Designing a minibinder against MazG nucleotide pyrophosphohydrolase

The binder covers a mostly helical surface of MazG nucleotide pyrophosphohydrolase, where leucines and threonines form a strip with lysines at one end and acidic residues along its side and far end.

Target sequence: MEKLIKQIKQWADDKGILAKATPTKQALKTLEECTELLTAIADDDGTEIKDAIGDIVVTLIIQCEMQNLNFIDCVQSAYDVISKRTGKMINGQFVKDK

Starting binder, 85 residues: MREMYFRLMEYLQFLYDATGSPRVKKAIGIIIGMASSLFAKNGARMSEDEMEEFVKVLIRIAQIFEGAMERHGDKLSINVLEYLN

Co-folded model of the target and the binder:
Amino acid sequence: MEKLIKQIKQWADDKGILAKATPTKQALKTLEECTELLTAIADDDGTEIKDAIGDIVVTLIIQCEMQNLNFIDCVQSAYDVISKRTGKMINGQFVKDK
Amino acid sequence: MREMYFRLMEYLQFLYDATGSPRVKKAIGIIIGMASSLFAKNGARMSEDEMEEFVKVLIRIAQIFEGAMERHGDKLSINVLEYLN
């Protein structure tokens, strides 16, 4: 995983994405990729779901690089919170008990 | 660019109303809600450049839904670029 993250950062730097985009513009790209995931789900297209999930993650790795954040640290921080959380699934959404 | 945002929201509503696919309809409805919320919370603070990018992203989103609607058997009389012209 860490090697792939490094390769993605290098790709984004080589393409000039890190120099040209702003954090807000990059976040809007993530919204676009999430729309692709929604339509892939509507299509029941497993290949397109996989591709859309990958594209979303790539946008988040680039977002982290723009804002001087470590992607794995961000994910670890989120897991530290959710691993202490209790709740249940309601209407396809995880609803926290407290 | 704010007028373009409102034209795009009109067009997304048109797609929402036109699709015969419950799954595509649900996806469009989610995006309408999210875009409305983002605009309401942030629109006054966006720079001209940020608003332009928001509009460009909404155009691409409309095109993504047009493709999904076609794959699901919907027929569209007008695409987003024609609607905005």
């Amino acid at each position: 995983m860490e090697k792939l993250i490094k390769q993605i950062k290098q790709w984004a730097d080589d393409k000039g994405i890190l120099a040209k985009a702003t954090p807000t513009k990059q976040a809007l790209k993530t919204l676009e990729e999430c729309t692709e995931l929604l339509t892939a789900i509507a299509d029941d297209d497993g290949t397109e779901i996989k591709d859309a999930i990958g594209d979303i993650v790539v946008t988040l790795i680039i977002q982290c690089e723009m804002q001087n954040l470590n992607f794995i640290d961000c994910v670890q921080s989120a897991y530290d919170v959710i691993s202490k959380r209790t709740g249940k699934m309601i209407n396809g959404q995880f609803v926290k008990d407290k | 660019m704010r007028e373009m945002y409102f034209r795009l929201m009109e067009y997304l509503q048109f797609l929402y109303d036109a699709t015969g696919s419950p799954r595509v309809k649900k996806a469009i409805g989610i995006i309408i809600g999210m875009a409305s919320s983002l605009f309401a919370k942030n629109g006054a603070r966006m720079s001209e450049d940020e608003m332009e990018e928001f509009v460009k992203v909404l155009i691409r989103i409309a095109q993504i839904f047009e493709g999904a609607m076609e794959r699901h058997g919907d027929k569209l009389s007008i695409n987003v670029l024609e609607y905005l012209n």

Binder helices 2 and 3 form the interface. Each step mutates the parent sequence, meaning the best design so far, and mutations always refer to the binder. All structures and outcomes here are computed predictions, untested by experiment.

1. Is the Arg23Phe + Ala68Leu variant predicted to bind more strongly than the parent sequence, or more weakly? Result: Far more weakly. In the parent, Arg23 (helix 2) touches target Ala42, and Ala68 (helix 3) touches target Thr39. The bulky hydrophobic replacements may fit poorly, but the variant cannot be placed reliably, so its contacts are unknown.

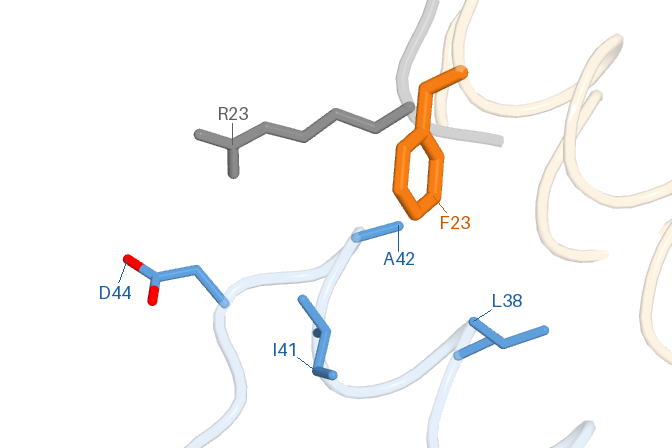
Arg23Phe near target Leu38, Ile41, Ala42 and Asp44, with the old side chain gray, the new orange and target residues blue. Dashes in these pictures mark polar contacts in a single prediction; only those that persist from model to model count as bonds in the text.

2. Does the Glu53Trp + Arg71Tyr variant lose affinity? Result: Yes, a large loss is predicted. On helix 3, Glu53 lies against target Lys25 and Leu28, while Arg71 forms a salt bridge with target Asp43. No dependable complex emerges, perhaps because tyrosine lacks the charge for that bridge.

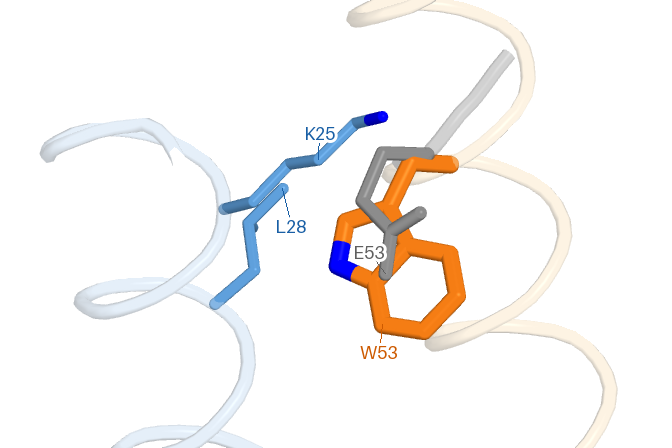
Glu53Trp with target Lys25 and Leu28.

3. Would Asp49Thr + Phe65Met make the binder better? Result: Probably not; it looks worse. These helix 3 mutations remove the charge that pairs with target Lys25 and the ring that covers target Thr35 and Thr39. The variant's placement is uncertain, and either loss could matter.

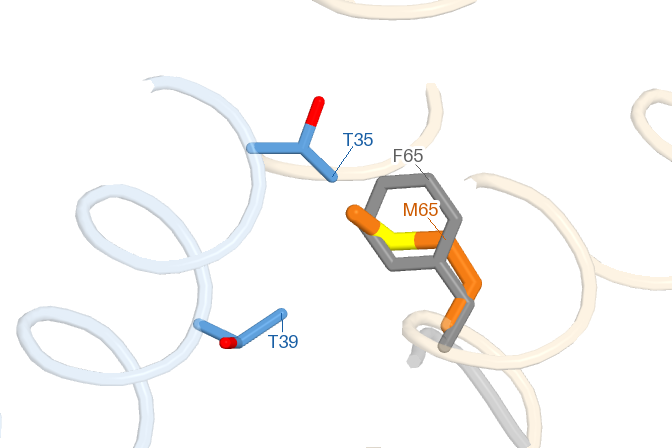
Phe65Met with target Thr35 and Thr39.

4. Is Leu38Phe + Glu53Phe positive, negative or null for predicted affinity? Result: Positive, most likely. Binder Leu38 (helix 2) only grazes target Leu31, whereas Phe38 rests against target Thr24 and Leu28. Phe53 keeps target Lys25 and Leu28 and adds Lys29. The rings plausibly bury more nonpolar surface around target Leu28. Binder Met34 also gains contact with target Leu31, while binder Glu50 loses its hydrogen bond to target Thr24. Both mutations enter the parent sequence.

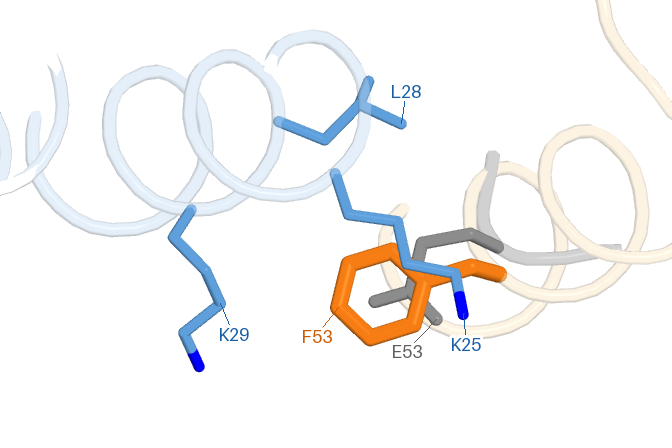
Glu53Phe with target Lys25, Leu28 and Lys29.

5. Which better describes the Ala27Ile + Phe38Leu variant: a stronger binder or a weaker one? Result: A much weaker one in the model, with no clear binding position. On helix 2, isoleucine may crowd the spot where Ala27 meets target Leu38, and the ring against target Thr24 and Leu28 is gone.

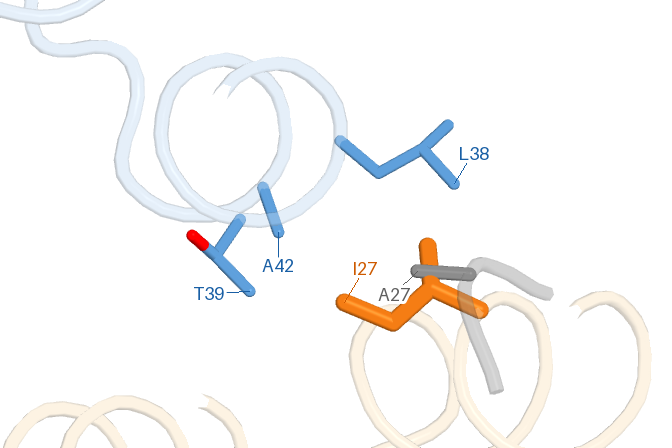
Ala27Ile with target Leu38, Thr39 and Ala42.

6. Does Gly20Lys + Phe65Leu + Tyr83Phe cost affinity? Result: No, predicted affinity is about the same. Binder positions 20 (loop) and 83 (helix 4) make no lasting target contact before or after. Leu65 keeps target Thr35 but loses Thr39, suggesting that a ring is dispensable here. The parent sequence stays unchanged.

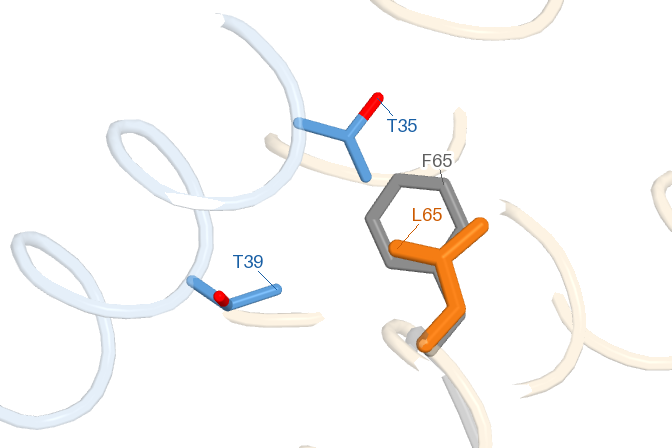
Phe65Leu with target Thr35 and Thr39.

7. Would Val24Phe + Ile31Leu + Ile64His improve the binder? Result: Probably not; it looks far worse. On helix 2, Val24 brushes target Ala42 and Ile31 meets target Thr35 and Leu38. Ile64 (helix 3) lies over target Thr35, Glu36 and Thr39. The new rings may be too bulky, though no trustworthy structure shows this.

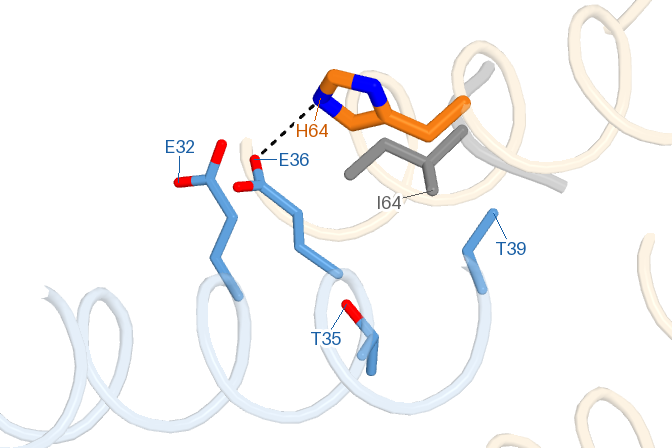
Ile64His with target Glu32, Thr35, Glu36 and Thr39.

8. How does Phe65Trp + Ala68Leu + Arg71Leu rate for predicted affinity: positive, negative or null? Result: Strongly negative. Two binder side chains touching target Thr39 grow, and the charge facing target Asp43 disappears. Crowding or the missing salt bridge could explain why the variant finds no convincing fit.

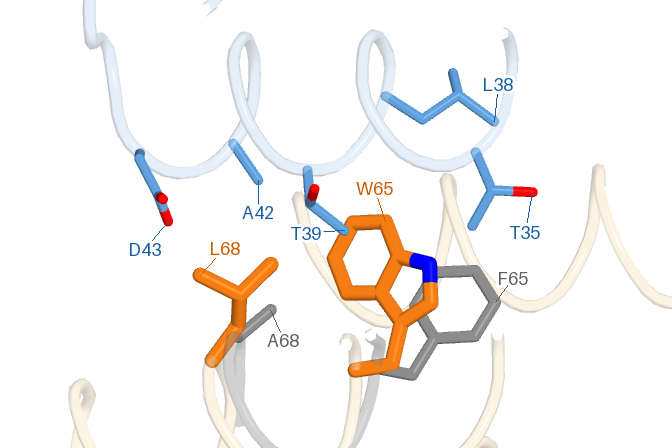
Phe65Trp + Ala68Leu, overlaid on the parent's pose, with target Thr35, Leu38, Thr39, Ala42 and Asp43.

9. Is the Ile61Thr + Arg71Tyr variant a stronger binder or a weaker one? Result: A far weaker one, by prediction. Threonine offers less nonpolar surface where Ile61 (helix 3) meets target Leu31 and Thr35, and tyrosine cannot form the salt bridge to target Asp43. With the new contacts unresolved, neither mutation can be singled out.

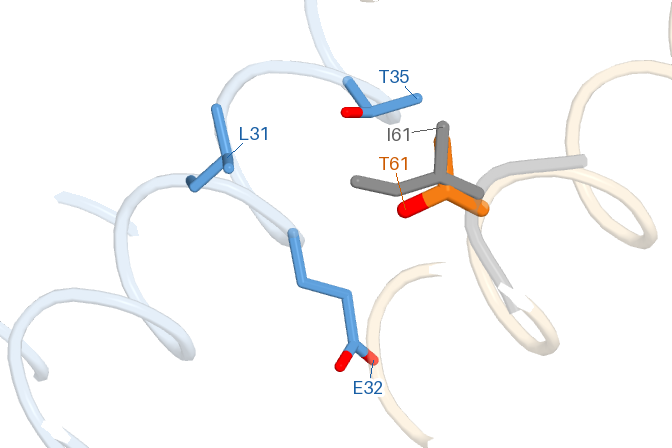
Ile61Thr with target Leu31, Glu32 and Thr35.

10. Does the Phe53Glu + His72Asn variant lose affinity? Result: Yes, modelled affinity falls sharply, and the placement becomes doubtful. The ring over target Lys25, Leu28 and Lys29 is removed. His72 (helix 3) hydrogen-bonds to target Asp43 and the backbone of target Ala42, which the shorter asparagine may not reach.

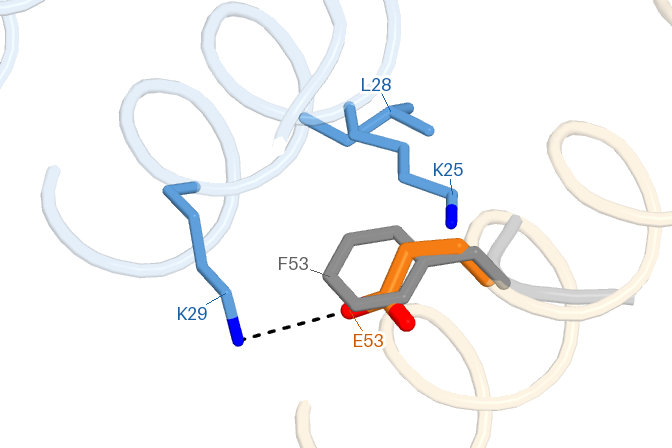
Phe53Glu with target Lys25, Leu28 and Lys29.

11. Would Glu50Ser + Ile64His make the binder better? Result: Probably not; it looks much worse and lacks a well-defined complex. Glu50 (helix 3) hydrogen-bonds to target Thr22 and touches target Thr24 and Lys25. Serine may fall short of them, and histidine may again fit badly beside target Thr35 and Glu36.

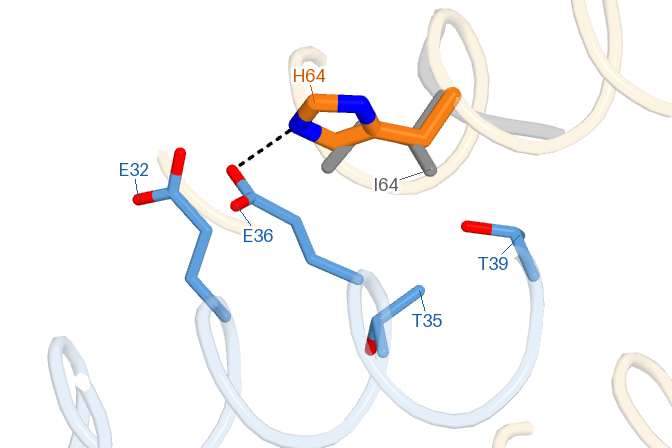
Ile64His with target Glu32, Thr35, Glu36 and Thr39.

12. Is Arg23Trp + Met34Tyr + Arg71Asn positive, negative or null for computed affinity? Result: Very negative, most likely. Large rings replace flexible helix 2 side chains touching target Ala42 and Leu31, and target Asp43 loses its charged partner. Any of these might explain why the binder no longer docks reliably.

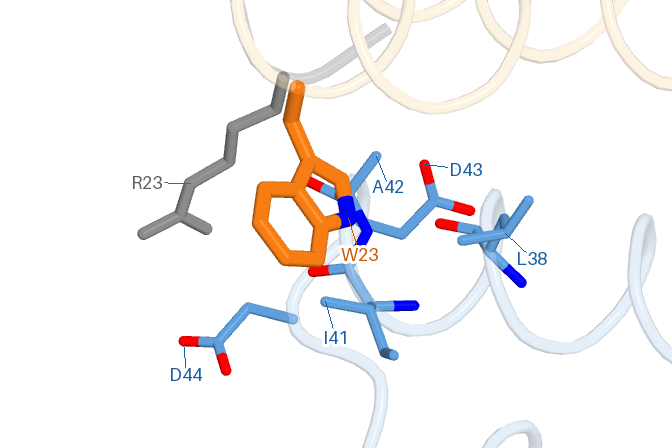
Arg23Trp, overlaid on the parent's pose, with target Leu38, Ile41, Ala42, Asp43 and Asp44.

13. Does Arg23Leu + Ile61Gln give a stronger binder or a weaker one? Result: A much weaker one is expected. Leucine shortens the reach toward target Ala42, and glutamine brings a polar amide to the contact with target Leu31 and Thr35. The new arrangement is unclear, but as in step 9, binder position 61 may need hydrophobicity.

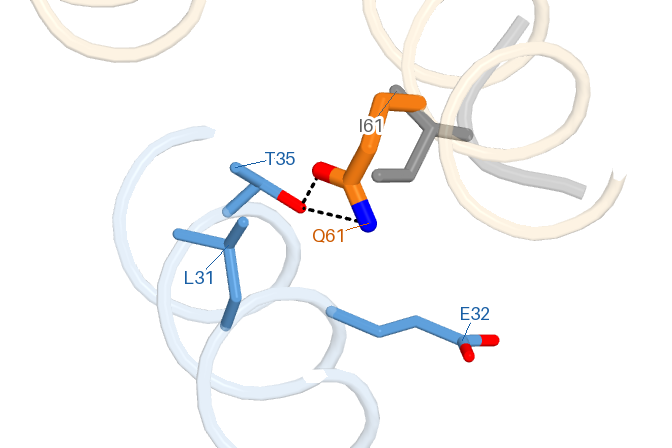
Ile61Gln with target Leu31, Glu32 and Thr35.

14. Does Ile31Leu + Glu50Thr + Arg71Asn cost affinity? Result: Yes, a steep drop is predicted. The mutations reshape the side chain against target Thr35 and Leu38, shorten the one bonding to target Thr22, and neutralize the one facing target Asp43. No credible complex is available to separate their effects.

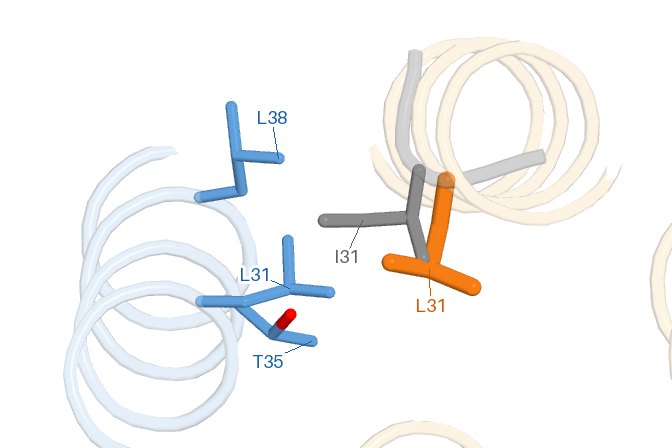
Ile31Leu with target Leu31, Thr35 and Leu38.

15. Would Phe53Glu + Arg71Lys improve the binder? Result: Probably not; it looks far worse, with its position undetermined. Lysine keeps the charge facing target Asp43, which points toward the lost ring over target Leu28, as in step 10. Arginine's longer reach could also matter.

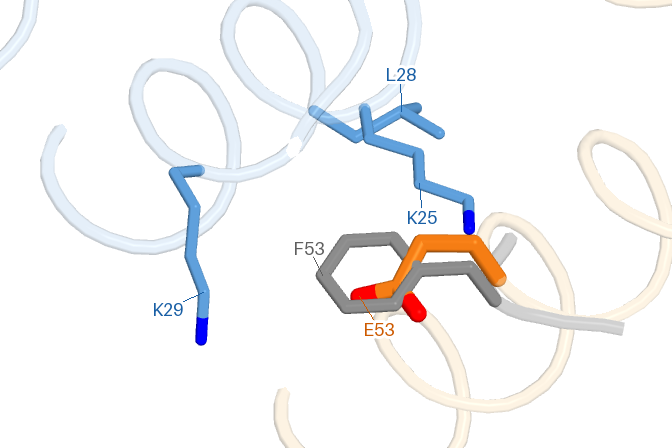
Phe53Glu with target Lys25, Leu28 and Lys29.

16. How does Leu12Ile + Ile31Ser + Ile64Ser rate for predicted affinity: positive, negative or null? Result: Strongly positive. Ser64 trades contact with target Thr35, Glu36 and Thr39 for a hydrogen bond to that glutamate. Ser31 only skims target Thr35 and Leu38, and binder position 12 (helix 1) stays outside the interface. Binder Met34 shifts from target Leu31 to Cys34, and binder Phe38 adds target Ala27 and Leu31, while binder Ile61 and Phe65 lose target Leu31 and Thr35, respectively. Smaller side chains may let the helices settle better, though no mutation is tested alone. All three enter the parent sequence.

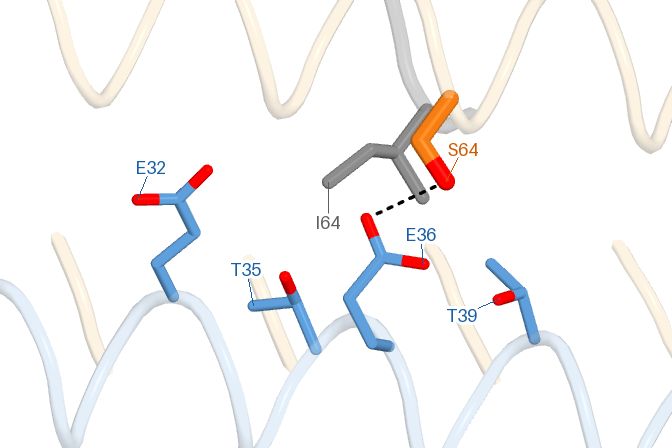
Ile64Ser with target Glu32, Thr35, Glu36 and Thr39.

17. Which better describes the Gly20Lys + Ser36Arg variant: a stronger binder or a weaker one? Result: A stronger one, by prediction. Neither binder position 20 (loop) nor 36 (helix 2) holds a target contact before or after. Binder Arg23 gains a hydrogen bond to the backbone of target Ala42, but the contacts do not explain how the mutations help. Both are kept.

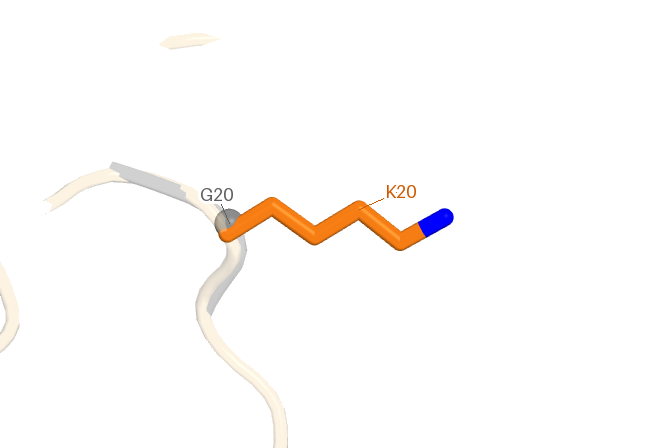
Gly20Lys, with no target residue close enough to draw.

The best design comes from step 17 and is predicted to be far better than the start. It carries Leu12Ile + Gly20Lys + Ile31Ser + Ser36Arg + Leu38Phe + Glu53Phe + Ile64Ser.

Final sequence: MREMYFRLMEYIQFLYDATKSPRVKKAIGISIGMARSFFAKNGARMSEDEMEFFVKVLIRIAQSFEGAMERHGDKLSINVLEYLN

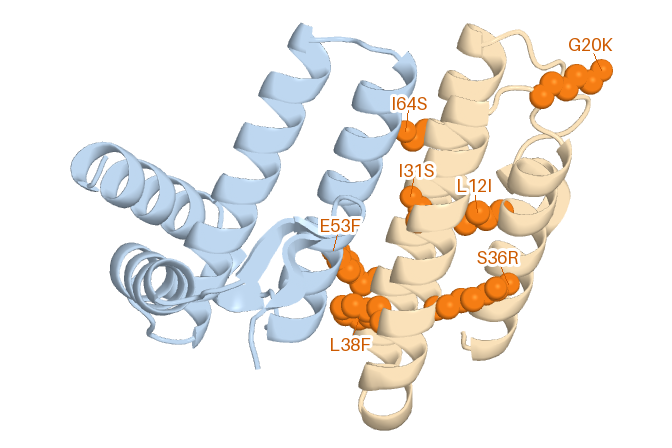
The final complex, with the target pale blue, the binder pale orange and side chains that differ from the start as orange spheres.

For this target, the predictions favor phenylalanines at binder positions 38 and 53, joining binder Phe54 around target Leu28. Near target Thr35 and Glu36, they favor small serines at binder positions 31 and 64 beside a hydrophobic Ile61. The best design also retains complementary charges: binder Asp49, Arg60 and Arg71 pair with target Lys25, Glu32 and Asp43, respectively. Binder Glu50, Arg23 and His72 supply hydrogen bonds at the ends of the site.

The predictions argue against added bulk at binder positions 27, 64 and 68, polar residues at 61, and replacing Arg23 or Arg71. Because every step combines mutations, these preferences for individual positions remain inferences.